Antibody Fv variants against a Cutibacterium L,D-TPase catalytic domain-containing protein

The target was an L,D-TPase catalytic domain-containing protein from Cutibacterium, represented by this sequence: MKGAKVACASKADRKLRYMENGKVIAEFDARFGAPGTQTRNGVFKVYMKHQNHYSTIYHVTMPYAMFFDGGEAIHYSADFARYGWAHGSGGCINVRDMNAARWLWNKIPVGTKVVVY

The starting Fv, with VH and VL each numbered sequentially, was: VH: QVQLVESGGGVVRPGRSLRLSCAASGFDFSIRVMNWVRQAPGKGLEWVAYITPGSNSIYYRDSVKGRFTISRDDSKNTLYLQMNSLRTEDTAVYYCARGLWDGFPGFGDDNLKDVWGLGTTVTVSS VL: DIVMTQSPLSLSVTPGEPASISCRSSQSLLAVYGANLLDWYLQKPGHSPQLLIYLASNRFSGVPDRFSGSGSGTEYTLKISRVEAEDVGVYYCMQFLQRLYTFGQGTKLEIK

Structure prediction before any mutation:
């Protein structure tokens, strides 16, 4: 039986942690939703993945998108890479290292648990 | 062909229950946000509830919290609204509406209602 | 709850003439990336609502270019440059900033 894969996102720690069988395998800096568009707390599952998602509504590229709740996804953000925590996202969980986002995207299949707290 | 078909409306007395269904076809229901929106006779549109894929998040308007339960069965491509403790002010046509999927940071497809059913009528009267 | 106020509530327009509908919110709908979290819907007589404009200014697929949306913050406008007979119906704005979505009262457009 495969080990349990979980992505744990701590708003207080500003971290996204990839876990297998209860062990932290990797940890990334994370940015969350700004006031008014806060990332939802809870237990979710990745339901869709787009390697390079493009929003035709906002003309925004979302590399390595792992959608877990409606339009909320874990993805690489060039804005987060450039400006850090100077401002928040619209609700998505941003990763600021492209290689880290690609690594995670390749690790977690559809159905992987995402815990946001 | 994308289609949403509501059913389960009827005439009931206050305090009774009804269960609405919305049968979906022509798209991947399991990855779409689904909504209930209602319209009282001669009145405007009023959002009631929505549910995200996998039932991960559920939201209600304040006036129906604790009385209505939105749910989905992705294996049957069906959205439900269980309406308990019905009141005369719940009288309306109830529409099923699909969220538009075009993903964007935090604002998502759960807000854009691109396909609507024809509605089912609920009448609550004594 | 965020209150959405439309004006006018009723509008009678000669075919070929412009129409303008206002929507005001009780608080700013401006979010990150400059997004204004407001949609416009049309409900034609005897039909279900249909999406016209999303995020204040973007025309939904298949919507004629005579429809345009504008505004920011608390004030938004839907314009029809030349009204046609098929444009009759009730127009609604909807905010989605706080996940407790609210519609305006509706604006009925009629041909005269």
């Amino acid at each position: 039986m495969k080990g349990a894969k979980v992505a744990c996102a701590s708003k207080a720690d500003r971290k996204l942690r990839y876990m297998e069988n209860g062990k932290v395998i990797a940890e990334f800096d994370a940015r969350f939703g700004a006031p008014g568009t806060q990332t939802r707390n809870g237990v979710f599952k990745v339901y869709m993945k787009h390697q390079n998602h493009y929003s035709t509504i906002y003309h925004v590229t979302m590399p390595y998108a792992m959608f877990f709740d409606g339009g909320e996804a874990i993805h690489y953000s060039a804005d987060f890479a450039r400006y850090g925590w100077a401002h928040g996202s619209g609700g998505c969980i941003n990763v600021r290292d492209m290689n880290a986002a690609r690594w995670l995207w390749n690790k977690i299949p559809v159905g992987t648990k995402v815990v946001v707290y | 062909q994308v289609q949403l078909v509501e059913s389960g409306g009827g005439v009931v007395r206050p305090g009774r229950s009804l269960r609405l269904s919305c049968a979906a076809s022509g798209f991947d229901f399991s990855i779409r946000v689904m909504n209930w929106v209602r319209q009282a006779p001669g009145k405007g549109l009023e959002w009631v509830a929505y549910i995200t894929p996998g039932s991960n998040s559920i939201y209600y308007r304040d006036s129906v919290k604790g009385r209505f339960t939105i749910s989905r069965d992705d294996s049957k491509n069906t959205l439900y609204l269980q309406m308990n403790s019905l009141r005369t002010e719940d009288t309306a046509v109830y529409y099923c509406a699909r969220g538009l999927w075009d993903g964007f940071p935090g604002f998502g497809d759960d807000n854009l209602k691109d396909v609507w059913g024809l509605g089912t009528t609920v009448t609550v009267s004594s | 709850d965020i209150v959405m106020t439309q004006s006018p509530l009723s509008l009678s327009v000669t075919p070929g003439e412009p129409a303008s509908i206002s929507c005001r919110s009780s608080q700013s709908l401006l979010a990150v990336y400059g997004a204004n979290l407001l949609d416009w819907y049309l409900q034609k007589p005897g039909h279900s609502p249909q999406l016209l404009i999303y995020l204040a200014s973007n025309r939904f697929s298949g919507v004629p270019d005579r429809f345009s949306g504008s505004g920011s913050g608390t004030e938004y406008t839907l314009k029809i440059s030349r009204v046609e007979a098929e444009d009759v119906g009730v127009y609604y704005c909807m905010q989605f900033l706080q996940r407790l979505y609210t519609f305006g009262q509706g604006t009925k457009l009629e041909i005269k």

All structures and binding outcomes were computed, and none was checked by experiment.

The first design combined VH S57Y, VH F107H and VL Y54L. In the starting Fv, which served as the parent, VH S57 hydrogen-bonded to target D69, VH F107 lay against target T37, Y58 and G90, and VL Y54 contacted target I57. The predicted effect on binding was strongly unfavorable. No reliable pose emerged, and the loss could not be assigned to any one mutation.

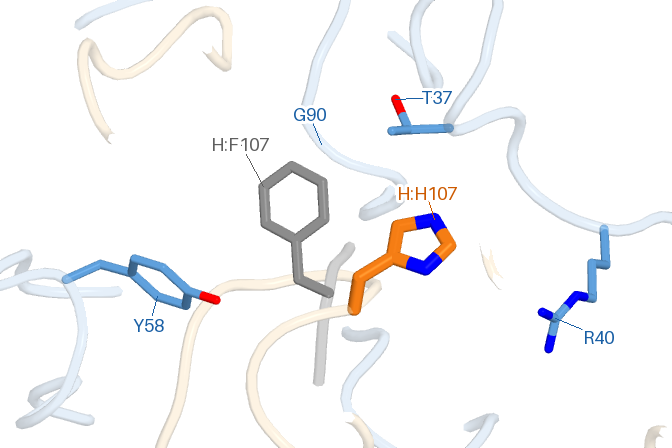
VH F107H near target T37, R40, Y58 and G90, with the old side chain in gray, the new one in orange and target residues in blue. Each close-up shows one of several predicted models, with close polar atoms joined by dashes; the description keeps to bonds found in a majority of the models.

VH S57D alone replaced the serine that bonded to target D69. The edited Fv was predicted to bind much less strongly. Its placement was uncertain, but exchanging a hydrogen-bond donor for a carboxylate beside another aspartate would probably replace attraction with repulsion.

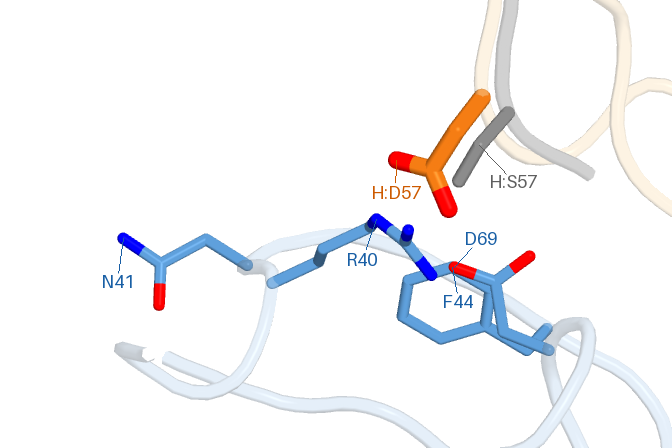
VH S57D, overlaid on the parent's pose, with target R40, F44 and D69.

The next design carried VH V33G, S57T and F107M. The valine had grazed target G70, the serine had bonded to target D69, and the phenylalanine had met target T37, Y58 and G90. The modelled complex appeared less stable than the parent. Keeping a hydroxyl at VH 57 and a hydrophobic group at VH 107 was not enough in this combination, and no dependable pose was available to explain why.

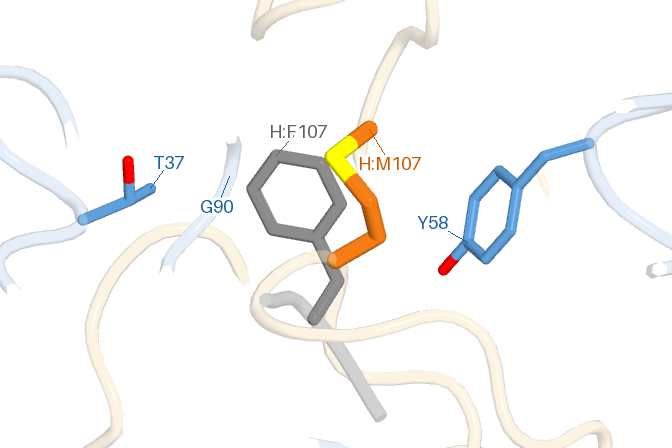
VH F107M with target T37, Y58 and G90.

VH V33T altered only the CDR-H1 valine that grazed target G70. The hold on the target was predicted to tighten, and this design became the parent. Threonine made the same marginal contact, so the contacts did not explain the gain. A similarly shaped but more polar side chain may have been better suited to lying near the target backbone.

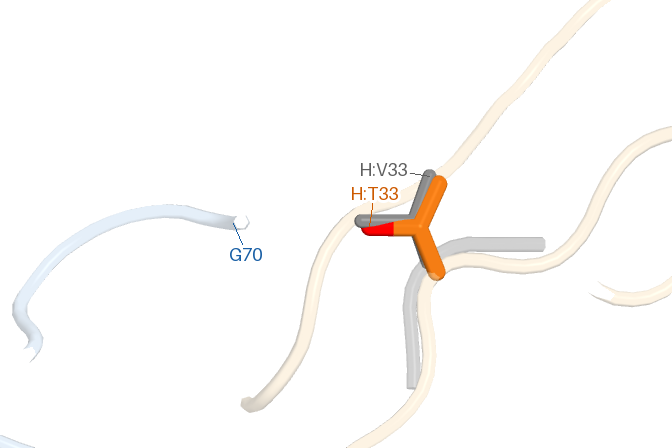
VH V33T beside target G70.

VL A31H enlarged a CDR-L1 alanine that only just reached target T37. When its effect on binding was computed, the result was unfavorable. The histidine packed against target T37 and VL Y33 reached target Y58, but VL Y54 lost target I57 and VL L55 lost target Y58. The larger residue may have shifted the light chain at the expense of existing hydrophobic packing.

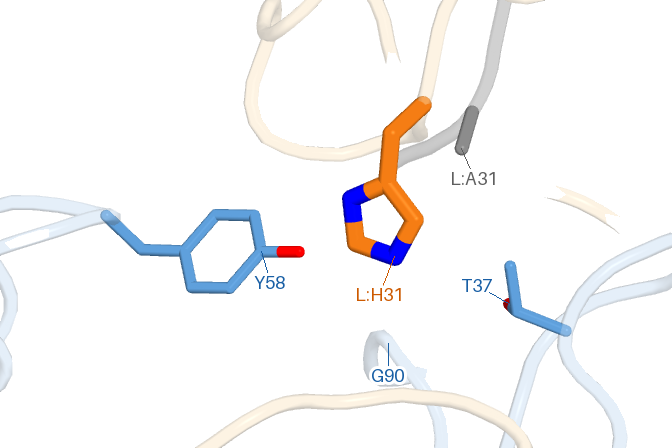
VL A31H with target T37, Y58 and G90.

VL V32S replaced the neighboring valine, which rested on target S89 and G90. With this mutation, the Fv was expected to bind far more weakly. The complex could not be modelled with confidence, although the result suggested a need for nonpolar bulk that serine could not supply.

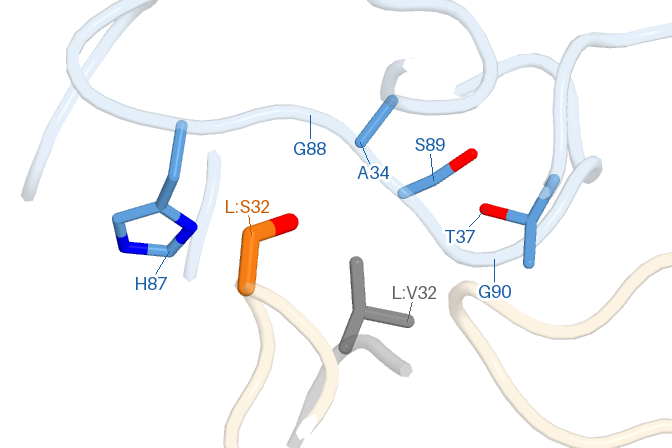
VL V32S with target A34, T37, H87, S89 and G90.

VH T52R, VH N56Q and VL L97Q were introduced together. VH T52 had hydrogen-bonded to target D69 and touched G70, VH N56 had contacted target F44 and bonded to the F68 backbone, and VL L97 had brushed target G36. The predicted complex was far less stable than the parent and had no well-defined pose. Longer side chains may have disrupted the short-range CDR-H2 hydrogen bonds, but the mutations were not tested separately.

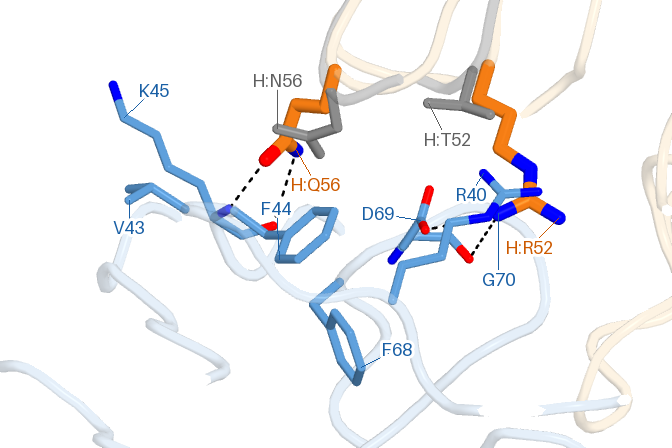
VH N56Q and T52R with target F44, F68, D69 and G70.

VH G54M added a side chain at a CDR-H2 position that had no persistent target contact. The computed hold tightened, and the mutation was carried forward. Methionine lay against target K45 and Y47, while VL V32 gained contact with target T37. The flexible, nonpolar side chain probably covered unused strand surface formed by the lysine's aliphatic stem and the tyrosine ring.

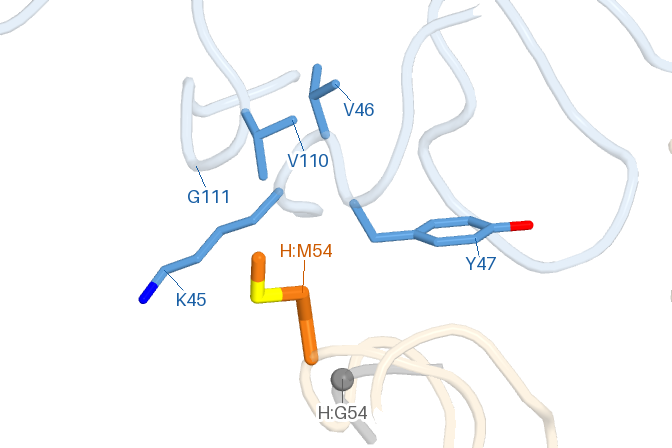
VH G54M with target K45, V46 and Y47.

VH P105F replaced a CDR-H3 proline that contacted target M62 and C92. The binding prediction was favorable, making this design the parent. Phenylalanine packed against target T37, Y58 and G90 and formed a main-chain hydrogen bond with G91. VH Y50 and S57 also gained bonds to target R40 and VH M54 reached target V46, while VL V32 lost target G90. Both the aromatic ring and the backbone NH, which proline lacks, may have contributed.

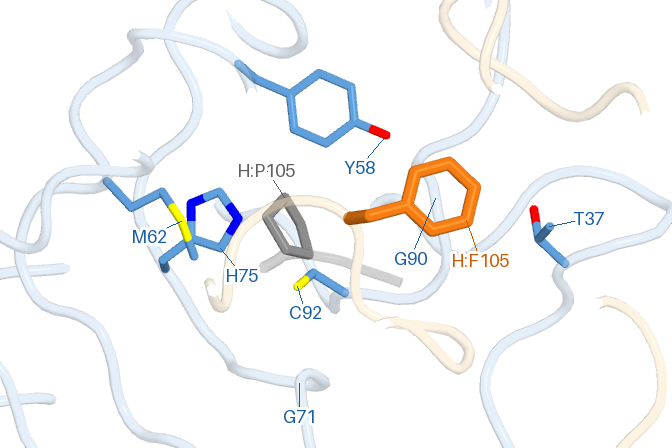
VH P105F with target T37, Y58, M62, G90 and C92.

The next design combined VH Y59V, the reversion VH F105P and VL Q98N. VH Y59 had rested against target R40, VH F105 had made the contacts just described, and VL Q98 had no consistent partner. This Fv was predicted to bind more strongly and became the parent. VL N98 packed against target G36 and formed a main-chain hydrogen bond with it, VH V59 only brushed target R40, and VH P105 returned to target M62. VH M54 lost target V46, and VH D102 lost bonds to target H53 and S55. Because proline had earlier fared worse than phenylalanine, the gain probably came from one or both of the other mutations, perhaps through the new backbone pairing.

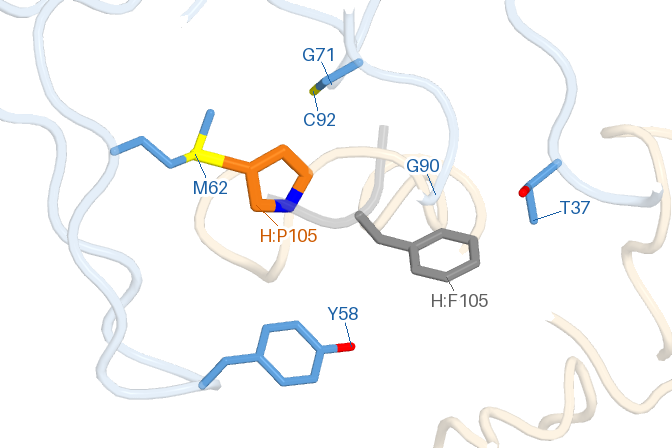
VH F105P with target T37, Y58, M62, G90 and C92.

VL Y33R replaced a tyrosine that hydrogen-bonded to target R31 and D79 and packed against D79 and H87. The modelled complex appeared about as stable as the parent, which was retained. Arginine formed a salt bridge with target D79 but also approached the positive target R31, so attraction and repulsion may have roughly cancelled.

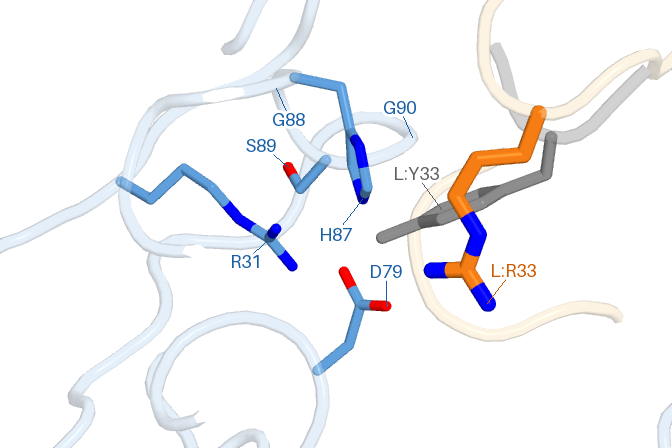
VL Y33R with target R31, D79 and H87.

VH D102V removed a CDR-H3 aspartate that touched and hydrogen-bonded to target T56. The grip on the target was predicted to stay about the same, and the mutation was not kept. Valine contacted target I57 instead, and VH M54 regained target V46. Nonpolar packing apparently compensated for the lost bond.

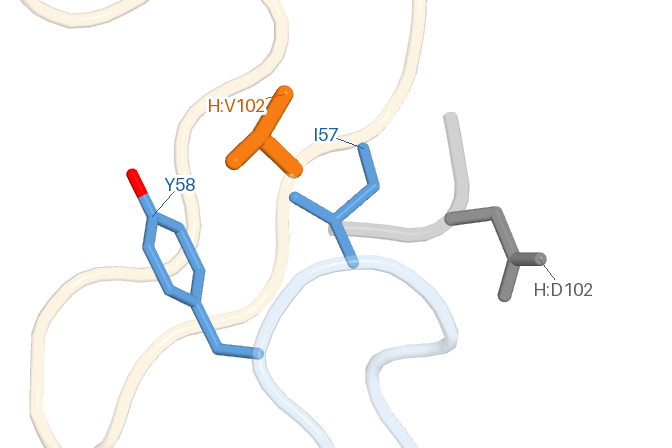
VH D102V with target I57 and Y58, the parent overlaid on the variant's pose.

VH F104D put a carboxylate in place of a ring that lay against target Y58. Its computed effect on binding was roughly neutral, leaving the parent unchanged. Aspartate settled against target S55, suggesting that this position could use either a polar or an aromatic neighbor.

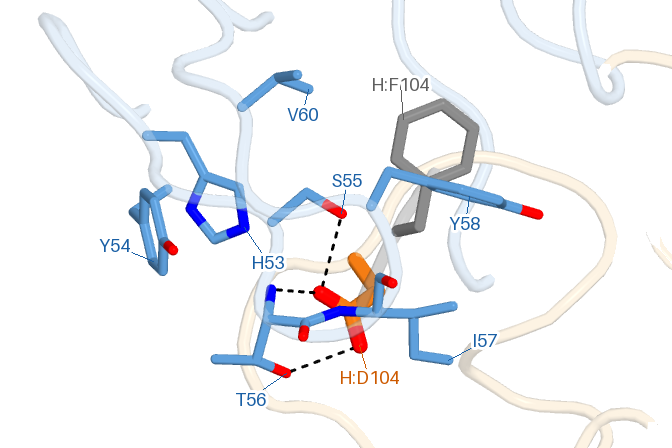
VH F104D with target S55, T56, I57 and Y58.

VH P53R, L100K and P105R introduced basic residues where the parent had, respectively, packed against target Y47, grazed I57 and contacted M62. The resulting Fv was predicted to bind much less strongly. VH R53 and K100 kept the same partners, but VH R105 only skimmed target M62 and G90 through C92. VH T52 lost target D69 and G70, and VH I31 lost target M48, despite light-chain gains at target S89 and G36. Replacing prolines with long, charged residues may have distorted the loops, although no single cause was isolated.

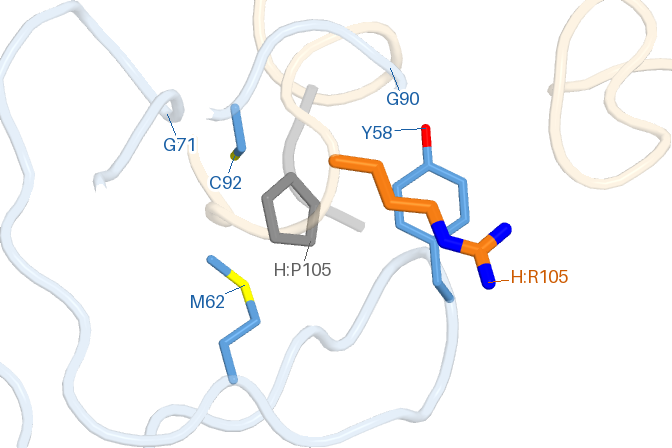
VH P105R with target Y58, M62, G90 and C92.

VH G106Y, VH F107H and VL L97H were also combined. The glycine had lightly touched target G71, E72 and G90 through C92, the phenylalanine had packed against target T37 and G90, and the leucine against target G36. The computed complex appeared less stable than the parent. The new residues made only glancing contacts, VL Y33 lost its bonds to target R31 and D79, and VL V32 lost target A34. Added packing elsewhere on target V46 and I57 did not compensate. Tyrosine may not have fitted the glycine's space, but either histidine could also have been responsible.

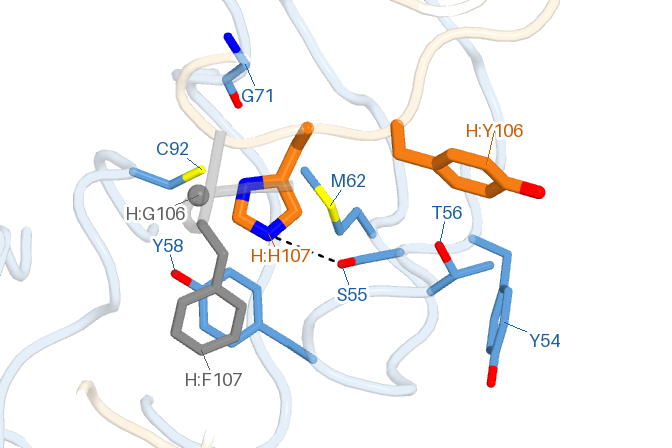
VH F107H and G106Y with target T56, Y58, G71 and C92, the parent overlaid on the variant's pose.

Another design carried VH S57Q, VL Y33T and VL L55Y. The serine had bonded to target R40 and D69, the tyrosine had engaged target R31, D79 and H87, and the leucine had contacted target Y58. The predicted hold loosened greatly. VH Q57 lay against target R40 and F44 without the serine's bonds, VL T33 only brushed target S89 and G90, and VL Y55 stayed on target Y58. VH T52 also lost target D69 and G70. The loss of hydrogen bonds from both chains was a likely cause.

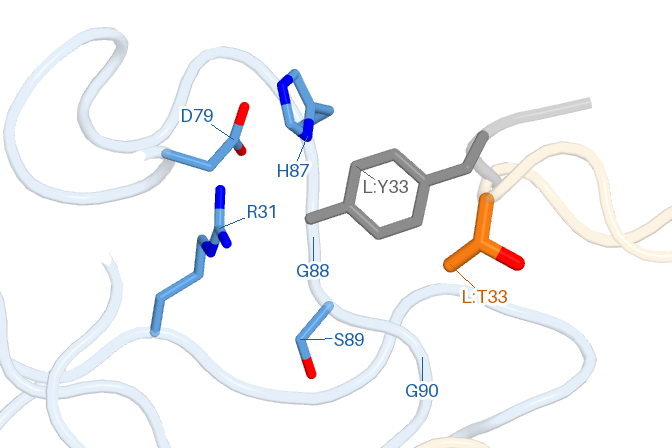
VL Y33T with target R31, D79, H87, S89 and G90.

The best design overall carried VH V33T, G54M and Y59V with VL Q98N, and was predicted to bind far better than the starting Fv. Its sequence was: VH: QVQLVESGGGVVRPGRSLRLSCAASGFDFSIRTMNWVRQAPGKGLEWVAYITPMSNSIVYRDSVKGRFTISRDDSKNTLYLQMNSLRTEDTAVYYCARGLWDGFPGFGDDNLKDVWGLGTTVTVSS VL: DIVMTQSPLSLSVTPGEPASISCRSSQSLLAVYGANLLDWYLQKPGHSPQLLIYLASNRFSGVPDRFSGSGSGTEYTLKISRVEAEDVGVYYCMQFLNRLYTFGQGTKLEIK

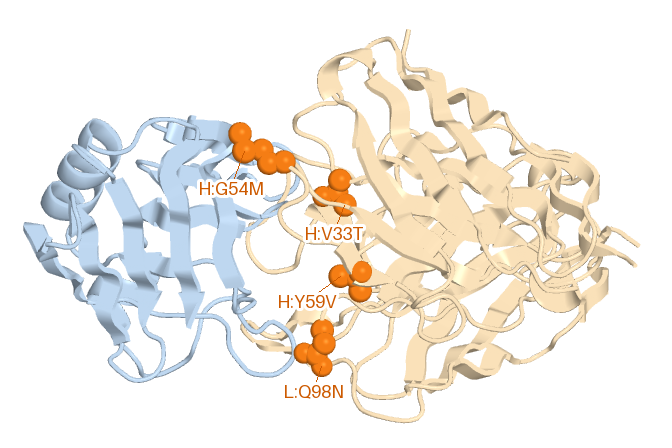
The final complex, with the target in pale blue, the Fv in pale orange and side chains that differ from the start as orange spheres.

Overall, the predictions favored short polar side chains at VH 52, 56 and 57, which together bonded to target R40, D69 and nearby backbone. They also favored threonine at VH 33 and methionine at VH 54, the latter joining VH I31 and P53 around target Y47. In the best design, CDR-H3 supplied aromatic packing through VH W101 on target M48, H50, H53 and F67 and VH F107 on target T37 and G90. The preferred light chain had a small residue at VL 31, a nonpolar one at VL 32, a partner for target D79 at VL 33, hydrophobic cover for target I57 and Y58 at VL 54 and 55, and backbone pairing with target G36 at VL 98. VH 102 and 104 tolerated changes in polarity, and VH 105 accommodated proline or phenylalanine. The predictions disfavored aspartate at VH 57, histidine at VL 31 and serine at VL 32. On the weaker evidence of combined mutations, they also argued against enlarging the CDR-H2 hydrogen-bonding residues, adding basic residues to the heavy-chain loops, or replacing VH G106 and F107.